# Mutating an antibody Fv against a bacterial DUF86 protein

The target is a bacterial DUF86 domain-containing protein, or possibly one domain of it. Its site is a largely helical surface where charged side chains surround a small hydrophobic patch.

Target sequence: MVFKRESIEDRLMKLDQALKVLEEYKSISWDKYQADIKIQWIIERGFIIIAEMVFDIGAHILSSIYREYCDEYEEIIKGVAGKQIISQNLAKGLEGFGGFRNVLIHEYVKLDAKKVYDALTAKLDILERFKKEIAEWVAKQG

Starting Fv: VH: EVQLVESGGGLVQPGGSLRLSCAASGFTVSDYWMHWVRKAPGKGLEWVARIYEDLKFIRYADSVKGRFTISADTSKNTAYLQMNSLRAEDTAVYYCSRGGTIPGRFMAYWGQGTLVTVSS VL: DIQMTQSPSSLSASVGDRVTITCRASQDIDDYLAWYQEKPGKAPKLLIYSADSLQSGVPSRFSGSRSGTDFTLTISSLQPEDFATYYCQQVDEVPFTFGQGTKVEIK

A model of the two together, with the target as the first chain:
Amino acid sequence: MVFKRESIEDRLMKLDQALKVLEEYKSISWDKYQADIKIQWIIERGFIIIAEMVFDIGAHILSSIYREYCDEYEEIIKGVAGKQIISQNLAKGLEGFGGFRNVLIHEYVKLDAKKVYDALTAKLDILERFKKEIAEWVAKQG
Amino acid sequence: EVQLVESGGGLVQPGGSLRLSCAASGFTVSDYWMHWVRKAPGKGLEWVARIYEDLKFIRYADSVKGRFTISADTSKNTAYLQMNSLRAEDTAVYYCSRGGTIPGRFMAYWGQGTLVTVSS
Amino acid sequence: DIQMTQSPSSLSASVGDRVTITCRASQDIDDYLAWYQEKPGKAPKLLIYSADSLQSGVPSRFSGSRSGTDFTLTISSLQPEDFATYYCQQVDEVPFTFGQGTKVEIK
């Protein structure tokens, strides 16, 4: 597999767009959130897109440049931090995001709406930081 | 509806400068890949540059790198191509185009073009 | 840079004919290939994206296909408005290079 800057750029664009959508809802009250299943679906879908882009970007970098293939999402985040592609603080802020992604995609019956709401109000800044650190890394790749 | 209108073309001497504008409506320029593509007389299409302003991603064709600068101003909803050190071979109709959101690389919308003539 | 070799450079055809234009990439570009139609004095029009996906508003007589690094644009039954120049473009990596064009003329 050959590293392609354009593949990372595509994924960052999708990540950026999903973050913009979620930002529109960041100030929603818990009462409004829990009462409107359509809003819940928009936010859940947004987080699914964000998670896919974060892990796809990390996996692509590790496999195409370093020939490393991770079995677990936590390994992907630790791997790109270990290569200094993202900061250690960012990697720590993303702890548990792999588990969150797994519930959204594979265990939806177990999904706790309050945890998704808490992620909406608390986690967008760390995800925005991931976007920015990867964009900076891409710019250095020439 | 999506519309792109180029302006700023004209006659300029070699070594001169021009700034092309691409006024957009129906979308926000910072949310999409914006491209410049040119067609020289008697020749085919040539991709020139692209920008995704929201992330500051900018790329150029080698033939213009160092001489041309692509930019975008979200407040005016306009993309620009600053062309310096112009050469006769830069003579062309210049088109701006917008990429799609998904897939973001394909140039789905085009303006009608503005003619740049570089001649003594 | 990825070179796009387009053939033929021109062809003559009659209304109703099946027209085939080919484009070969100098390396694997996956399905990152577009086809455009250009008429004199008008901007290019996107016909096909992702090698075989028909752009909205484009007649179904246009189709695209891929075999490895060889790409084909087909017009199943040529209409009078289809006399134009056609370009392929790769968008796999910058610079996003075009083929040299194929002029489709009335016989």

On the target, L12, M13, A135 and V138 form the patch. E6, E9, D10 and D16 supply negative charge, and K4, R5, K14, K20 and K131 positive charge. Numbering runs sequentially along each chain, not by an antibody scheme. Every structure and every effect on binding here is computed by a predictive model, not measured. Each variant is compared with the working design, initially the starting Fv.

## 1. VH positions 52, 59, 104 and 105

Mutating VH Y to F at position 52, R to K at 59, G to Y at 104 and R to K at 105 is predicted to destabilize the complex severely. Originally, VH Y52 hydrogen-bonds to target D16, while VH R59 and R105 pair with target E6 and D10. The variant cannot be placed reliably, so what replaces those interactions is unknown.

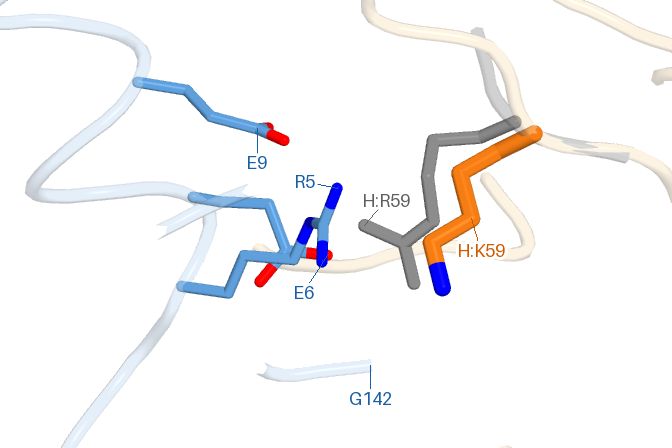
VH R to K at position 59 with target R5, E6, E9 and G142; the old side chain is gray, the new orange and target residues blue. In every panel, a dashed line is a polar contact in that particular model; the text follows the consensus of the predictions, so the two can differ.

## 2. VL positions 32 and 92

In VL, Y to L at position 32 with D to P at 92 gives a predicted loss. Leucine gives up a light touch on target D10, and proline cannot keep aspartate's salt bridge to target K4. The missing charge is a plausible cause, though it is not isolated.

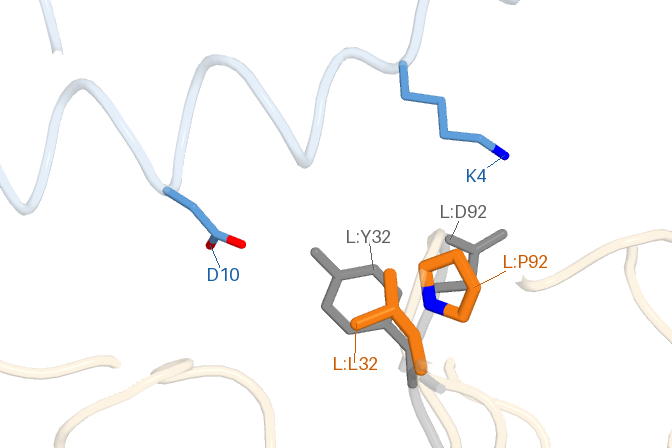
VL D to P at position 92 and Y to L at 32, with target K4 and D10.

## 3. VH positions 31, 52, 55 and 59

A variant with VH D to R at position 31, Y to S at 52, L to I at 55 and R to L at 59 is far inferior by the score. No trustworthy arrangement emerges. Chemically, it reverses the charge facing target K20 and removes the ring against target M13 and the cation paired with target E6.

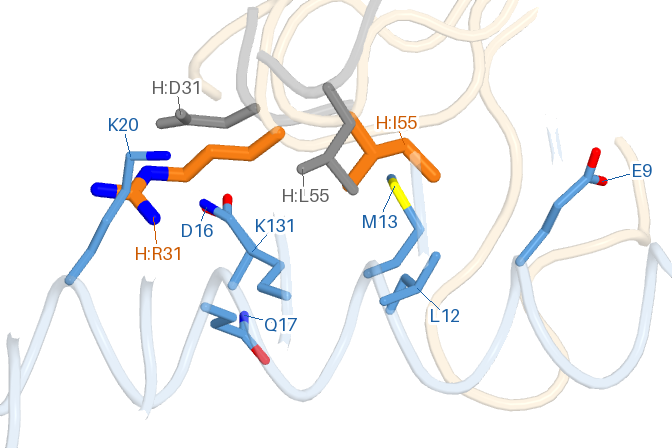
VH L to I at position 55 and D to R at 31, with target L12, D16, K20 and K131.

## 4. VH positions 52 and 59

VH Y to R at position 52 with R to L at 59 is predicted to be deleterious. VH R52 still lies against target M13 and forms a salt bridge with D16, but brings positive charge near target K20. VH L59 rests on target R5 without bridging to E6, and VH L55 slips off target L12. The new ion pair apparently cannot cover these costs.

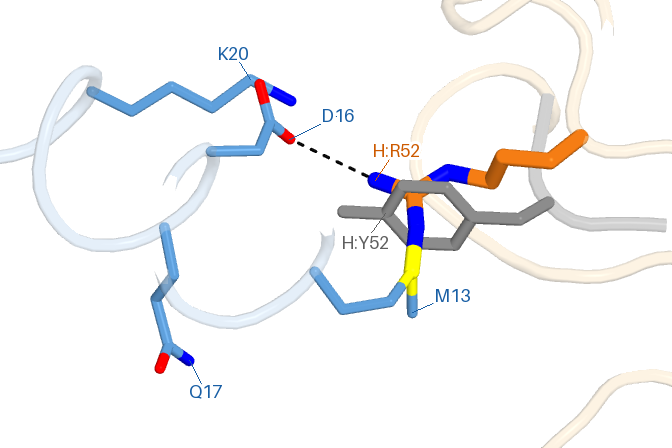
VH Y to R at position 52, with target M13, D16, Q17 and K20.

## 5. VH positions 31, 55, 59 and 105

Changing VH D to N at position 31, L to I at 55, R to H at 59 and R to Y at 105 brings a large predicted loss. The geometry is too uncertain to read, but removing charged partners of target K20, E6 and D10 together could account for it.

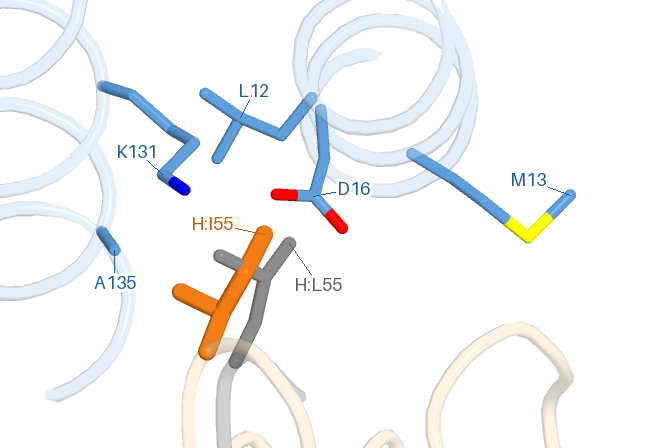
VH L to I at position 55, with target L12, M13, D16, K131 and A135.

## 6. VH position 102

VH I to T at position 102 is predicted to be neutral. Isoleucine only grazes target K14, whereas threonine hydrogen-bonds to it, perhaps offering little that water would not. Isoleucine stays in the working design.

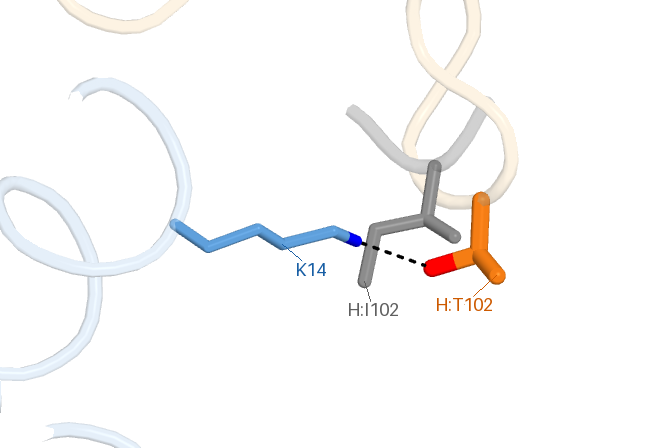
VH I to T at position 102, with target K14.

## 7. VH position 103

VH P to L at position 103 leaves the score about level and is not kept. Neither residue makes lasting contact with the target from this part of CDR-H3.

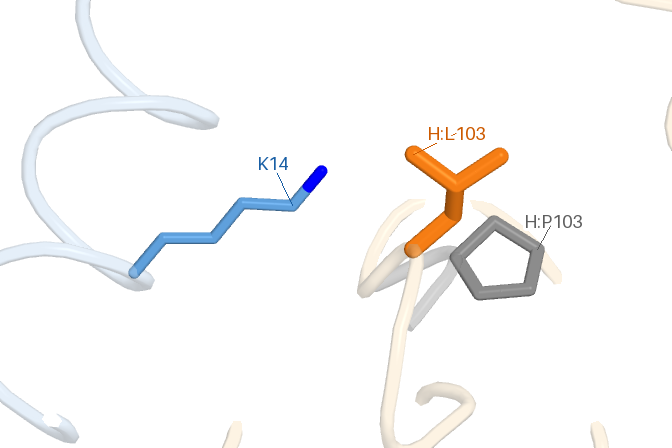
VH P to L at position 103, with target K14.

## 8. VH positions 59 and 100

VH R to K at position 59 with G to L at 100 is predicted to destabilize the complex. Lysine keeps the charge but loses the salt bridge to target E6, lying instead against the like-charged target R5. VH L100 adds only a glancing contact with target M13. Arginine's reach may matter here.

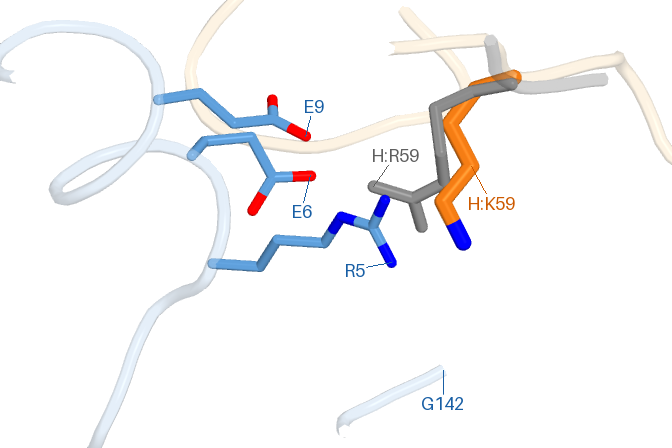
VH R to K at position 59, with target R5, E6, E9 and G142.

## 9. VH position 105

On its own, VH R to K at position 105 is inferior by the score. Lysine retains the salt bridge to target D10 but no longer lies against target E6. New contacts from VH W33 and R50 to target D10, and from VL V94 to target E6, do not compensate. The broad guanidinium group seems better at spanning these acids.

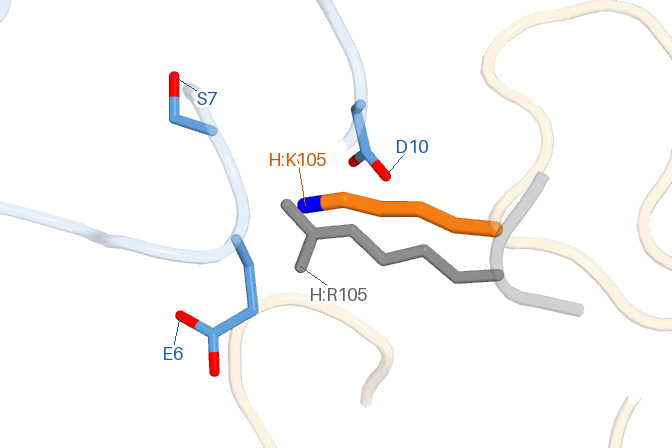
VH R to K at position 105, with target E6, S7 and D10.

## 10. VH positions 30, 31, 54 and 59

Together, VH S to N at position 30, D to Y at 31, D to E at 54 and R to K at 59 are predicted to be strongly deleterious. Target K20 loses its salt bridges to VH D31 and D54 and its faint contact with VH S30, receiving tyrosine packing instead. VH E54 remains near the like-charged target D16, and VH K59 trades target E6 for the backbone of target G142. Lost charge pairing probably dominates.

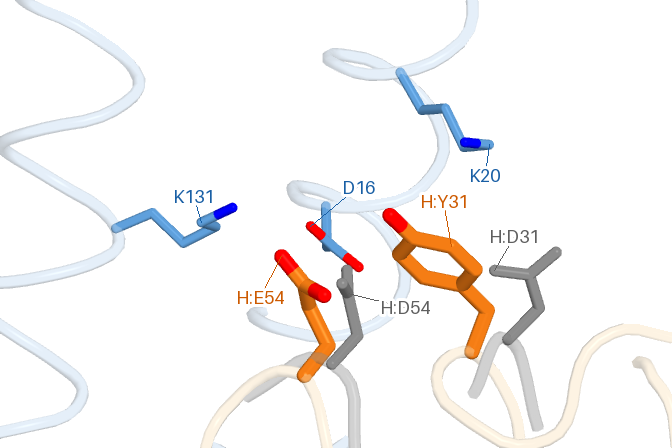
VH D to E at position 54 and D to Y at 31, with target D16, K20 and K131.

## 11. VH positions 52 and 105

Pairing VH Y to F at position 52 with R to K at 105 yields a predicted loss. Phenylalanine still covers target M13 but lacks the hydroxyl for target D16, and lysine again gives up target E6. VH I102 and P103 gain packing against target Q17 and D10. Since the lysine is unfavorable alone, the hydroxyl's value remains unresolved.

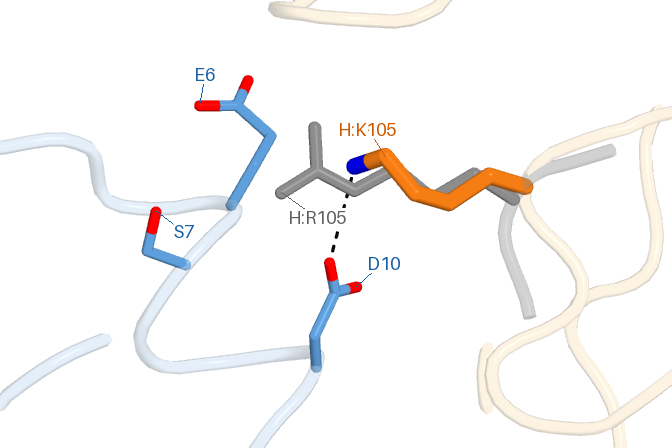
VH R to K at position 105, with target E6, S7 and D10.

## 12. VH positions 31, 55, 102 and 104

VH D to L at position 31, L to G at 55, I to V at 102 and G to L at 104 are jointly predicted to destabilize the complex. VH L31 exchanges the target K20 salt bridge for packing and a backbone hydrogen bond to target Q17. VH G55 abandons target L12, D16 and K131, and VH F57 comes off target E9. VH V102 still just brushes target K14. VH L104 settles against target D10, M13 and K14, apparently too little in return.

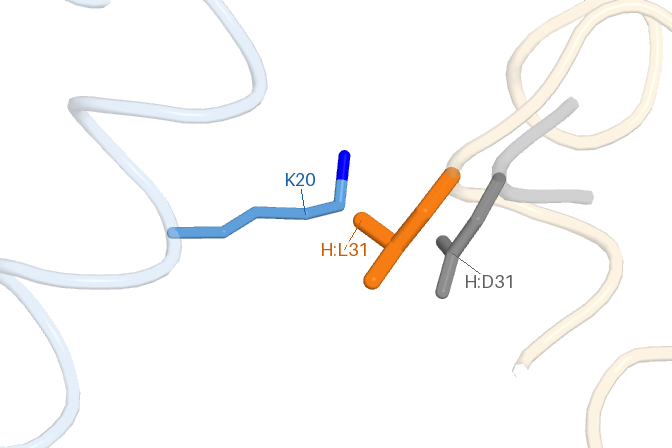
VH D to L at position 31, with target K20.

## 13. VH positions 99, 101 and 102, and VL position 52

Combining VH G to S at position 99, T to P at 101 and I to T at 102 with VL D to T at 52 is predicted to stabilize the complex. Where VH T101 had no stable contact, proline sits against target M13 and makes a backbone hydrogen bond to target K14, which VH T102 also engages. The other mutated positions stay out of contact. Proline may help shape CDR-H3, although its contribution is not isolated. All four mutations enter the working design.

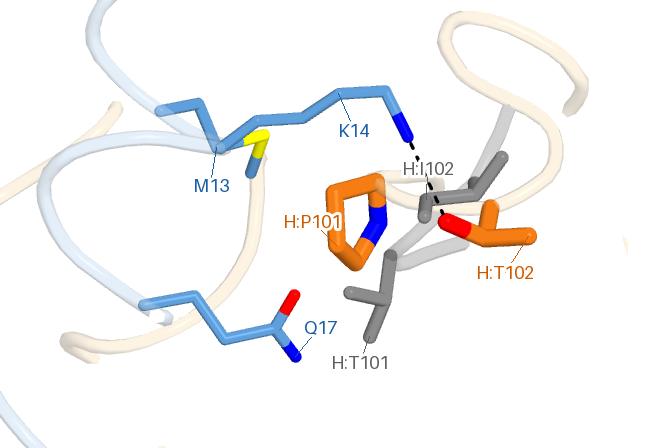
VH T to P at position 101 and I to T at 102, with target M13, K14 and Q17.

## 14. VH position 57

VH F to L at position 57 is superior by the score and is carried forward. The ring pressed against target E9, L12 and A135, whereas leucine only skims these and V138. VH P101 also loses its hydrogen bond to target K14. These lighter contacts do not explain the gain.

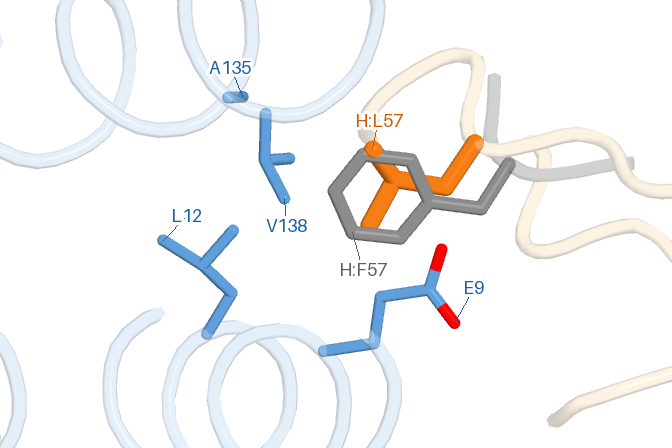
VH F to L at position 57, with target E9, L12, A135 and V138.

## 15. VH positions 30 and 103

VH S to G at position 30 with P to L at 103 is predicted to be beneficial, and both are kept. VH G30, like serine, hardly reaches target K20, and VH L103 makes no persistent contact. Nearby, VH P101 gains a backbone hydrogen bond to target Q17, and VH T102 now bonds to target K14 through backbone rather than side chain. This suggests an indirect adjustment of the loop.

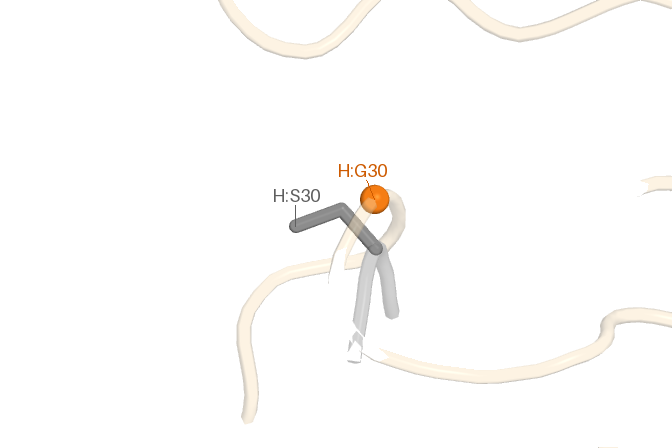
VH S to G at position 30, with no target residue close enough to draw.

## 16. VL positions 30 and 55

In VL, D to E at position 30 with Q to L at 55 is predicted to be neutral and is left behind. Neither position engages the target before or after.

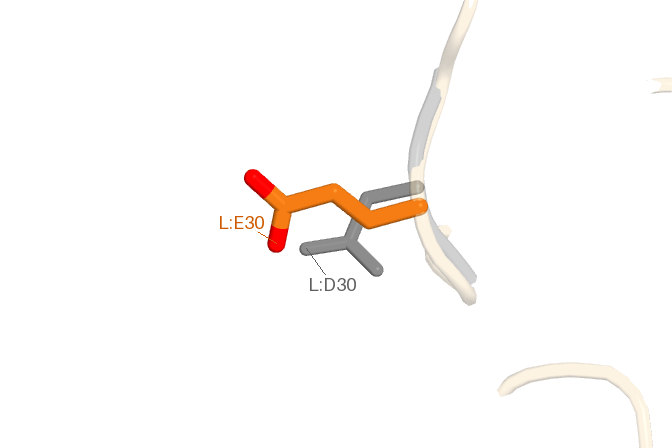
VL D to E at position 30, with no target residue close enough to draw.

## 17. VH position 107 and VL position 55

VH M to V at position 107 with VL Q to L at 55 produces essentially no predicted change. Old and new residues alike lack sustained target contact, and the working design stands.

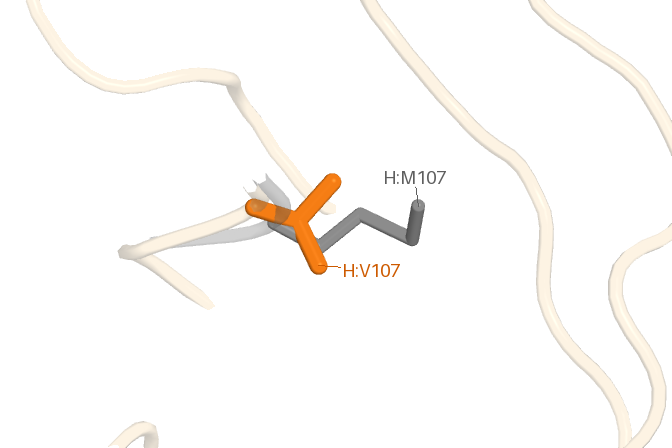
VH M to V at position 107, with no target residue close enough to draw.

## The final design and what the target wants

Variant 15 is the best overall, far superior to the start by the score and with a confidently predicted interface. It carries VH G30, L57, S99, P101, T102 and L103, plus VL T52.

Final Fv: VH: EVQLVESGGGLVQPGGSLRLSCAASGFTVGDYWMHWVRKAPGKGLEWVARIYEDLKLIRYADSVKGRFTISADTSKNTAYLQMNSLRAEDTAVYYCSRSGPTLGRFMAYWGQGTLVTVSS VL: DIQMTQSPSSLSASVGDRVTITCRASQDIDDYLAWYQEKPGKAPKLLIYSATSLQSGVPSRFSGSRSGTDFTLTISSLQPEDFATYYCQQVDEVPFTFGQGTKVEIK

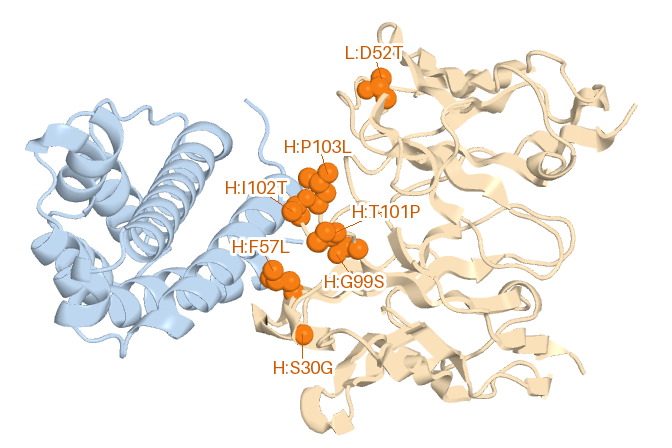
The final complex, with the target pale blue, the binder pale orange and side chains that differ from the start as orange spheres.

The predictions favor matched charges around the hydrophobic patch. That means aspartates at VH 31 and 54 for target K20, acids at VL 92 and 93 for target K4, and arginines at VH 50, 59 and 105 for target E6, E9 and D10. Among these, VH W33 lies against target E9, VH Y52 offers a ring to target M13 and a hydroxyl to D16, and leucines at VH 55 and 57 cover the area around target L12 and A135. The favored CDR-H3 has VH P101 and T102 making backbone hydrogen bonds with target Q17 and K14.

The predictions disfavor lysine at VH 105, and combinations that replace VH D31, Y52, L55 or R59, or VL D92, though those positions are never tested singly. They argue against trading salt bridges for extra packing, or assuming that a side chain of the same charge will keep the same contacts.